User: The target is a WH1 domain-containing protein from Lophotrochozoa, possibly just one domain of it, and the binder is a 91-residue minibinder.

Target sequence: RLWAELFEVQEEDGEICWSKLSDDVVPINITCVQNNPLAIFQITAYNRHVEKIFDVKLTQPGTRITQASECFVHWKDSKLDHEWGLNFTTPTDARRFRECC

Starting binder: MSVEEKKKRAARELREILSEKEKERLARYIRKLRKRGLPIAINILHYFAIKPPDKKIGEKFKKVIRKYGFSPEELSEFLEEFAEEILKEVS

Modelled complex:
């Protein structure tokens, strides 16, 4: 099971800042909801009050997932001019996320 | 070497190789993060080491981070503490 902190990008005057969507690390759920003609992965997360705090779809091929550090990956949402980031607890989990998607 | 000594040496080295202009840019960015309540460590890492505003500052951050070899938690602690030191120096 993958555990990460959740982030969304904010940009002002060409400067990028990451805003945190979760208070803590949370379990990341990845479900392949379609695999033909394109793969669509649904990524969800809940806080400890069982409230959904993250629900995004990632389509492949076509989404570039950047591993910006050993534990941090990010990608642009194709539908919402927006960018999501996950900061994993281990480098292994960051690699597993990229490989899964 | 203890984690505390490693962080101390890394911070000293990074402050010694950063120019006055680079330190001022850091301080302005850190103040913005604080004013907006944004996370310090991940934003410093991304903005100055991963996708820096100029190549030289990025290479300086990467050089020091690689030299001392931090775990993810240690790196976060280092960047938080370094941010405090920069604010004190520039203010």
């Amino acid at each position: 099971r993958l555990w990460a902190e959740l982030f969304e990008v904010q940009e002002e005057d060409g400067e990028i800042c990451w805003s945190k969507l979760s208070d803590d690390v949370v379990p990341i759920n990845i479900t392949c909801v379609q695999n033909n003609p394109l793969a669509i992965f649904q990524i969800t997360a809940y806080n400890r009050h069982v409230e959904k705090i993250f629900d995004v779809k990632l389509t492949q091929p076509g989404t570039r997932i950047t591993q910006a550090s050993e534990c941090f990956v990010h990608w642009k949402d194709s539908k919402l001019d927006h960018e999501w980031g996950l900061n994993f607890t281990t480098p292994t989990d960051a690699r597993r996320f990229r490989e899964c998607c | 070497m203890s984690v505390e000594e490693k962080k101390k040496r890394a911070a000293r080295e990074l402050r010694e190789i950063l120019s006055e202009k680079e330190k001022e840019r850091l301080a302005r960015y850190i103040r913005k993060l604080r004013k907006r309540g944004l996370p310090i460590a991940i934003n410093i890492l991304h903005y100055f080491a991963i996708k820096p505003p100029d190549k030289k500052i990025g290479e300086k951050f990467k050089k020091v981070i690689r030299k001392y070899g931090f775990s993810p938690e240690e790196l976060s602690e280092f960047l938080e503490e370094f941010a405090e030191e920069i604010l004190k120096e520039v203010s």

Where does the binder sit?

Expert: It lies against the target's strands and nearby loops. Binder helix 2 and the following loop run along the target stretch from Q10 to S19, helix 3 covers target F7, W18, A68 and F72, and helix 5 reaches target C71. All structures and binding outcomes here come from computation, with nothing measured. Each mutant is compared with the baseline, the best design so far.

User: What does Y29F do, in binder helix 2?

Expert: The predicted effect is negative. Y29 rests on target C17 and hydrogen-bonds to the backbone of target I16. Phenylalanine lacks the hydroxyl, which may matter in this setting, but the mutant has no reliable pose to confirm that.

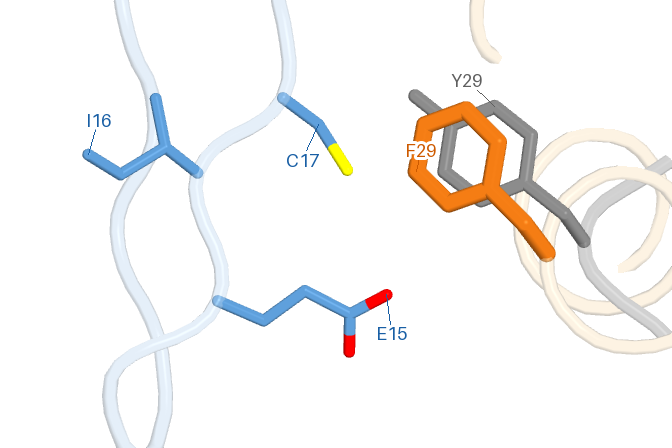
Y29F beside target E15, I16 and C17, with the old side chain gray, the new one orange and target residues blue. Throughout, dashed lines are the polar contacts of just the one model drawn; the text follows the consensus of the predictions, so the two can differ.

User: And L33A with L45K?

Expert: The pair is computed to be unfavorable. L33 in helix 2 leans on target C17, while L45 in helix 3 only grazes target S69. Alanine offers less nonpolar surface and lysine adds a charge at the rim; either could explain the uncertain placement.

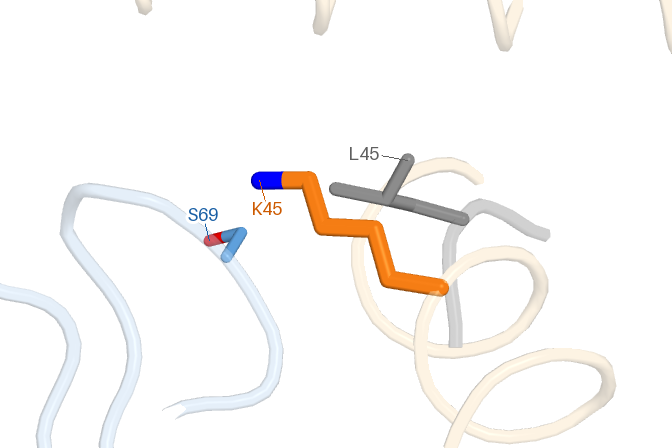
L45K near target S69.

User: What about Y29L, L38Y and N43S together?

Expert: Their predicted effect is negative. All three original residues touch target C17. Loop residue L38 also meets target S19, and N43 in helix 3 hydrogen-bonds to the backbone of target W18. With that whole patch reshaped and no dependable pose, the blame cannot be assigned.

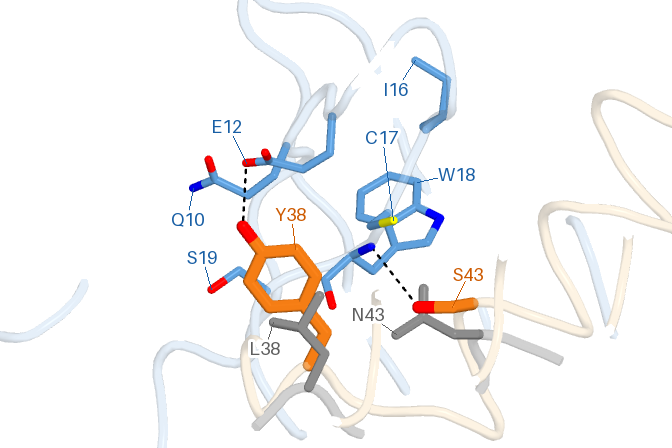
L38Y and N43S with target Q10, E12 and I16 through S19.

User: How do I42V and L45M fare in helix 3?

Expert: They are computed to be unfavorable. I42 nestles against target F7, F72 and N87, and the shorter valine may underfill that largely aromatic patch. Methionine also changes the rim near target S69, though, and the new contacts are unresolved.

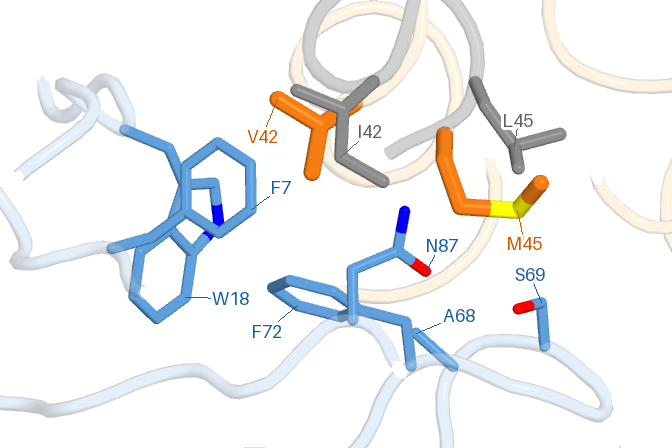
I42V and L45M with target F7, W18, A68, S69, F72 and N87.

User: What happens with L33M, R36Y and H46D?

Expert: The predicted effect is negative, and the binder cannot be placed with confidence. R36 in helix 2 hydrogen-bonds to target Q10 and forms a salt bridge with target E12, which tyrosine cannot do. Aspartate puts a charge where H46 lies on target W18, and methionine alters the side chain at target C17. Any of these could contribute.

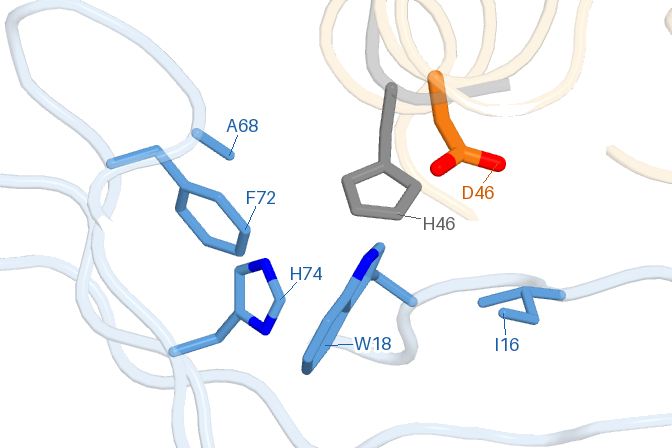
H46D laid onto the earlier design's pose, with target I16, W18, A68, F72 and H74.

User: And K32N with I42W?

Expert: This mutant is computed to be unfavorable. Asparagine cannot keep the salt bridge from K32 in helix 2 to target E15, and tryptophan may crowd target F7 and F72. Without a trustworthy pose, both remain inferences.

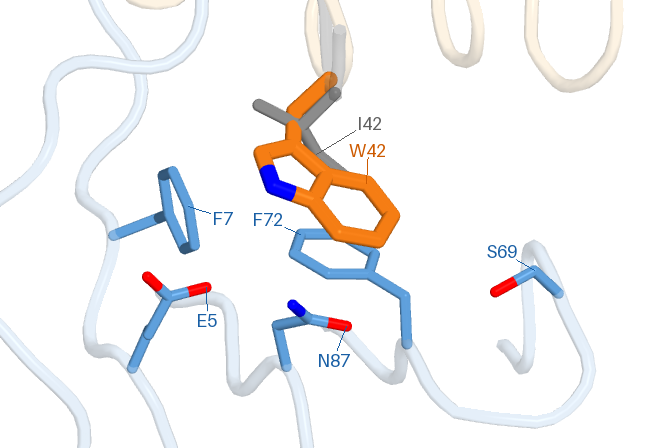
I42W with target E5, F7, S69, F72 and N87.

User: What does N43Y do alone?

Expert: Its predicted effect is negative. N43 sits against target C17 and W18 and bonds to the latter's backbone. No clear binding mode emerges, plausibly because a large ring cannot fit so close to the strand.

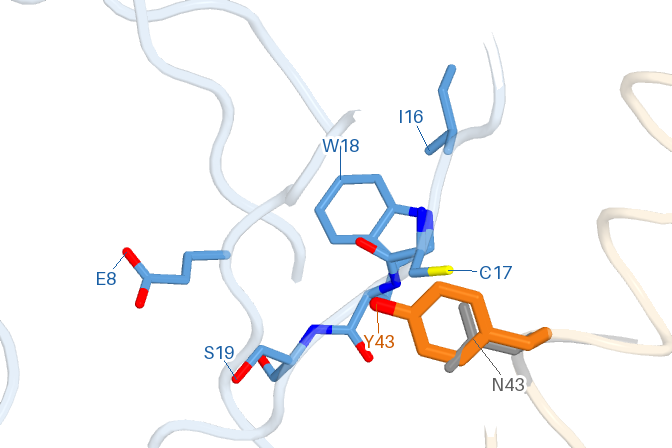
N43Y laid onto the earlier design's pose, with target E8 and I16 through S19.

User: How about P39D, H46Y and R66E?

Expert: The predicted effect is positive, and all three enter the baseline. Loop residue P39 only brushes the target, whereas D39 forms a salt bridge with target K20. Y46 extends histidine's contact with target W18 to I16, A68 and H74, as suits a larger ring. Position 66 in helix 4 makes no lasting contact either way. Binder R28 also pairs with target E15, Y29 reaches that same residue, and K32 bonds to the backbone of target E12. No single mutation can claim the gain.

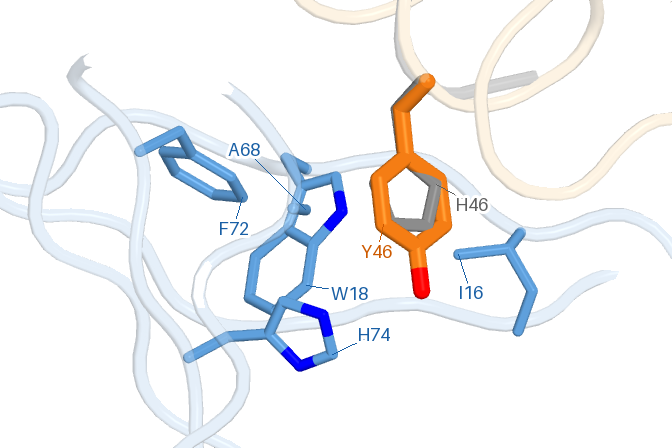
H46Y with target I16, W18, A68, F72 and H74.

User: What follows from K35E, D39P and Y46H?

Expert: They are computed to be unfavorable, with the pose left in doubt. The reversions remove the charge that pairs with target K20 and shrink the ring on target W18. K35 in helix 2 has no regular partner, but glutamate there adds negative charge near an acidic target stretch, so the reversions may not be the whole cause.

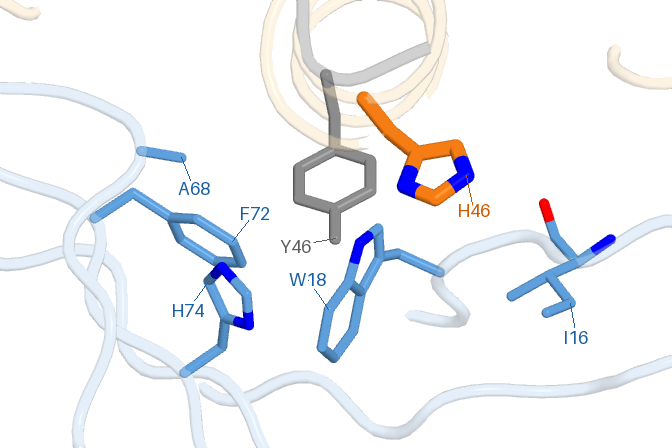
Y46H with target I16, W18, A68, F72 and H74.

User: And L33F, Y47I and I50V?

Expert: The predicted effect is negative. L33 now only skims target C17, while Y47 and I50 in helix 3 rest on target E15 and A68. The mutant adds bulk at the first position and trims the others, but its placement is too uncertain to show which matters.

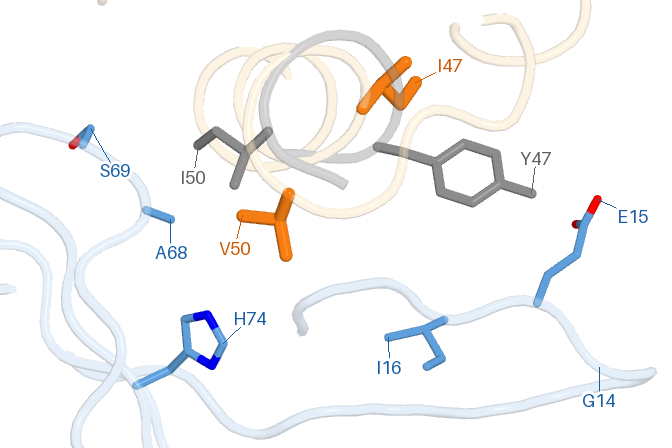
I50V and Y47I with target G14, E15, I16, A68, S69 and H74.

User: What about D39E, I50Y and P72I?

Expert: That combination is computed to be unfavorable and yields no convincing pose. Glutamate keeps the charge facing target K20 but lengthens its reach, tyrosine adds bulk at target A68, and isoleucine replaces the helix 5 proline lying on target C71. A poorer fit at any of them is possible.

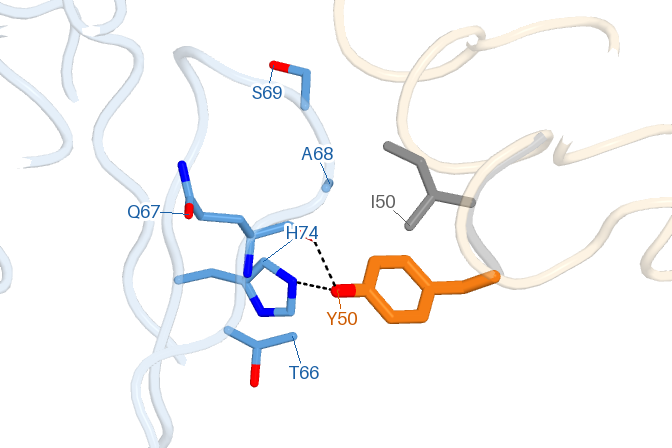
I50Y with target T66 through S69 and H74.

User: How do Y46L and I50V compare?

Expert: The predicted effect is about neutral, so the baseline stays. L46 keeps target W18 and picks up F72, while V50 shifts from target A68 to I16 and H74, which Y46 covers in the baseline. Binder L45 settles on target S69 and Y47 hydrogen-bonds to target E15, but D39 loses target K20. The nonpolar side chains seem able to share out this surface differently.

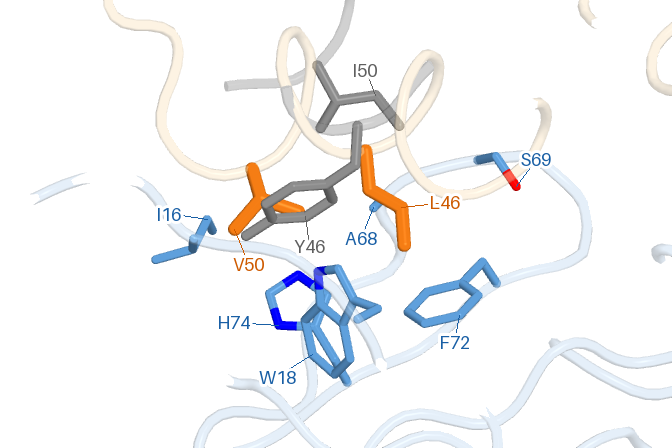
Y46L and I50V with target I16, W18, A68, S69, F72 and H74.

User: What does Y29F do on the present baseline?

Expert: Again it is computed to be unfavorable. Y29 here touches target E15 and C17 and still bonds to the I16 backbone. The mutant's pose is unreliable, suggesting that this version of the interface also depends on the hydroxyl.

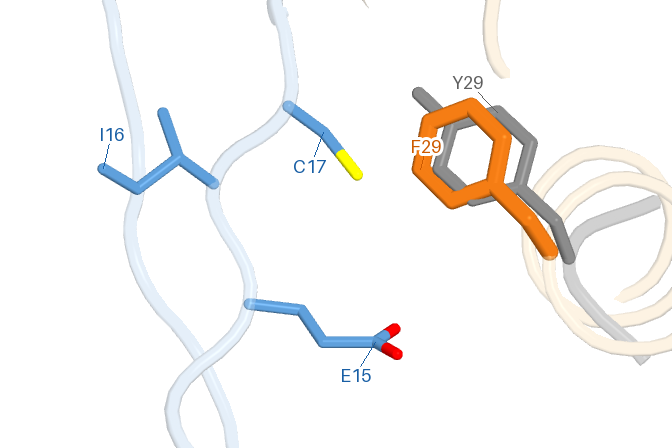
Y29F with target E15, I16 and C17.

User: And K32F with L33R?

Expert: The predicted effect is strongly negative. K32 lies along target E12, bonds to its backbone and pairs with target E15, polar work that phenylalanine cannot do. Arginine meanwhile brings a long, charged side chain near target C17. No firm pose is available to separate the effects.

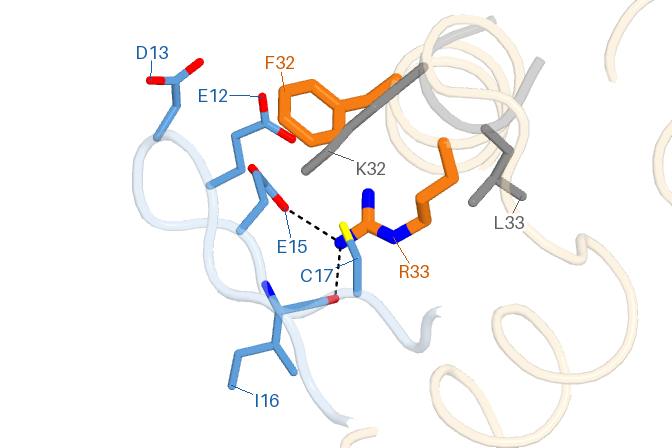
K32F and L33R with target E12, D13, E15, I16 and C17.

User: What happens when Y29F is combined with L38Y?

Expert: The pair is computed to be favorable and joins the baseline. F29 keeps target C17 but gives up E15 and the backbone bond. Y38 retains leucine's contacts with target C17 and S19, extends to Q10 and E12, and hydrogen-bonds to E12. Binder D39 gains target F7 and I42 gains target W18 and N87, while R28, R36 and Y46 release target E15, Q10 and H74, respectively. Since Y29F alone is unfavorable on the same baseline, L38Y makes the difference, perhaps by supplying a replacement anchor.

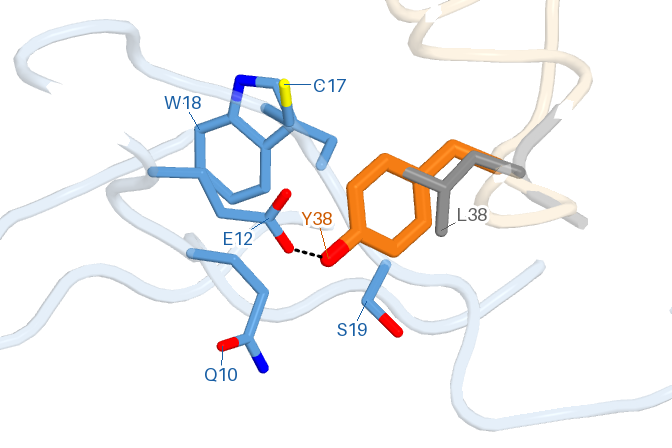
L38Y with target Q10, E12, C17, W18 and S19.

User: How about N43S, I50H and K51E?

Expert: Their predicted effect is strongly positive, and all are carried forward. S43 keeps the bond to the target W18 backbone with less bulk. Where I50 touches target A68 and H74, H50 both contacts and hydrogen-bonds to H74. Loop position 51, previously unengaged, meets target I16.

Binder D39 trades its salt bridge for a backbone-to-backbone bond with target W18, Y38 shifts from target S19 to W18, and Y46 regains target H74. Serine may allow a closer approach to the strand, though its share is not isolated.

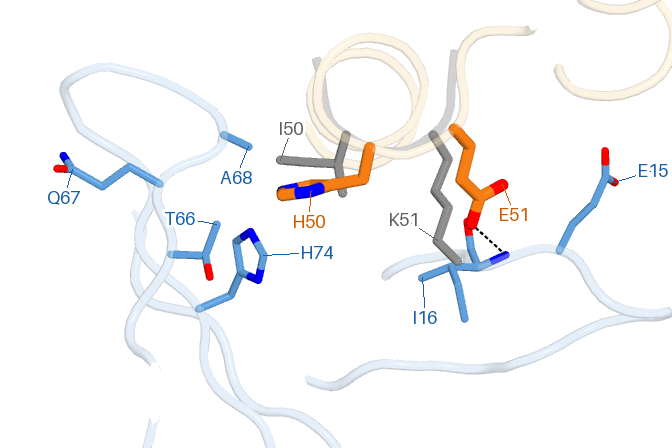
I50H and K51E with target E15, I16, T66, Q67, A68 and H74.

User: What about Y38N with E66Q?

Expert: This is computed to be strongly unfavorable, with no credible placement. Asparagine cannot match the span of Y38 across target Q10, E12, C17 and W18. Glutamine should relieve the repulsion between binder E66 and target E70, so the missing ring is the likelier cause, though the mutations are not separated.

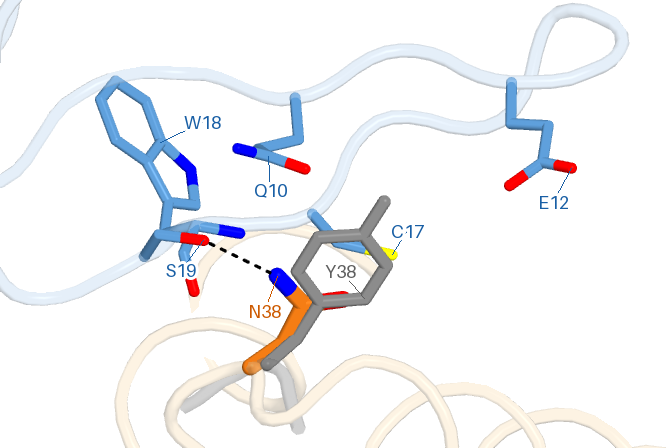
Y38N with target Q10, E12, C17, W18 and S19.

User: What does K62M do in helix 4?

Expert: The predicted effect is positive, and M62 is kept. K62 has no persistent target contact, and methionine only grazes target A68. Binder E66 no longer sits close to target E70, which may ease repulsion, while E51 loses target I16. These small shifts do not clearly explain the gain.

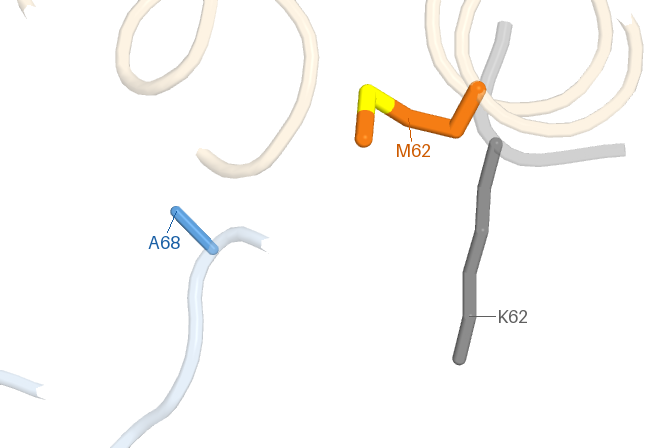
K62M near target A68.

User: And P72S with E73R, in helix 5?

Expert: They are computed to be favorable and enter the baseline. S72 preserves proline's contacts with target C71 and T89 and adds hydrogen bonds to target N87 and the F88 backbone. Unlike proline, serine can donate such bonds, which plausibly helps. Position 73 stays out of regular contact, although its charge reversal could contribute.

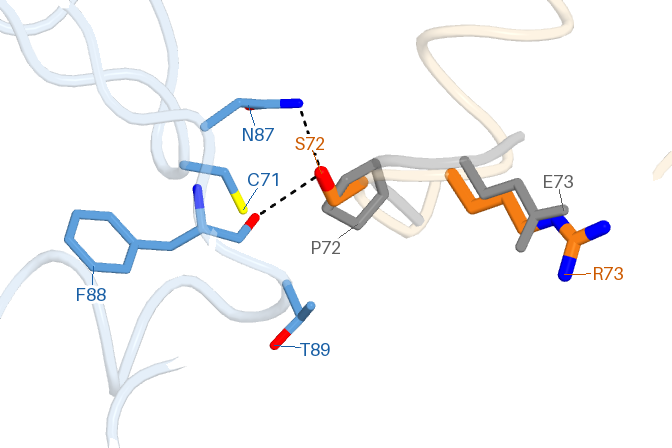
P72S and E73R with target C71, N87, F88 and T89.

User: Which design is best overall?

Expert: That last mutant, which has a confidently modelled interface and is predicted to be far better than the start. It carries Y29F, L38Y, P39D, N43S, H46Y, I50H, K51E, K62M, R66E, P72S and E73R.

Final binder: MSVEEKKKRAARELREILSEKEKERLARFIRKLRKRGYDIAISILYYFAHEPPDKKIGEKFMKVIEKYGFSSRELSEFLEEFAEEILKEVS

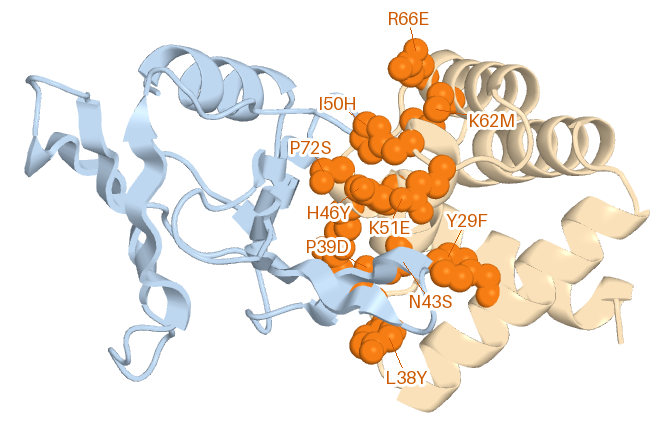
The final complex, with the target pale blue, the binder pale orange and side chains that differ from the start as orange spheres.

User: So what does this target want from a binder?

Expert: The predictions favor a close fit along the target strand around C17 and W18, with tyrosine at binder position 38, a small hydrogen-bonding residue at 43, and the backbone of 39 meeting W18. Binder F29 and L33 cover target C17, but phenylalanine is favorable only alongside Y38. Positive charges at binder 32 and 36 complement target E15 and E12.

For the target's aromatic surface, the predictions favor isoleucine at binder 42 and tyrosine at 46, with leucine at 46 tolerated alongside V50. At the edges, they favor hydrogen-bond partners: binder H50 for target H74, and binder S72 for target N87 and F88.

They argue against a bulky ring at binder 43, and against removing the hydroxyl at 29 without Y38. More tentatively, since those mutations come in groups, they disfavor shrinking 38, resizing 42, losing the charge at 32 or 36, and placing charges at 33 or 46.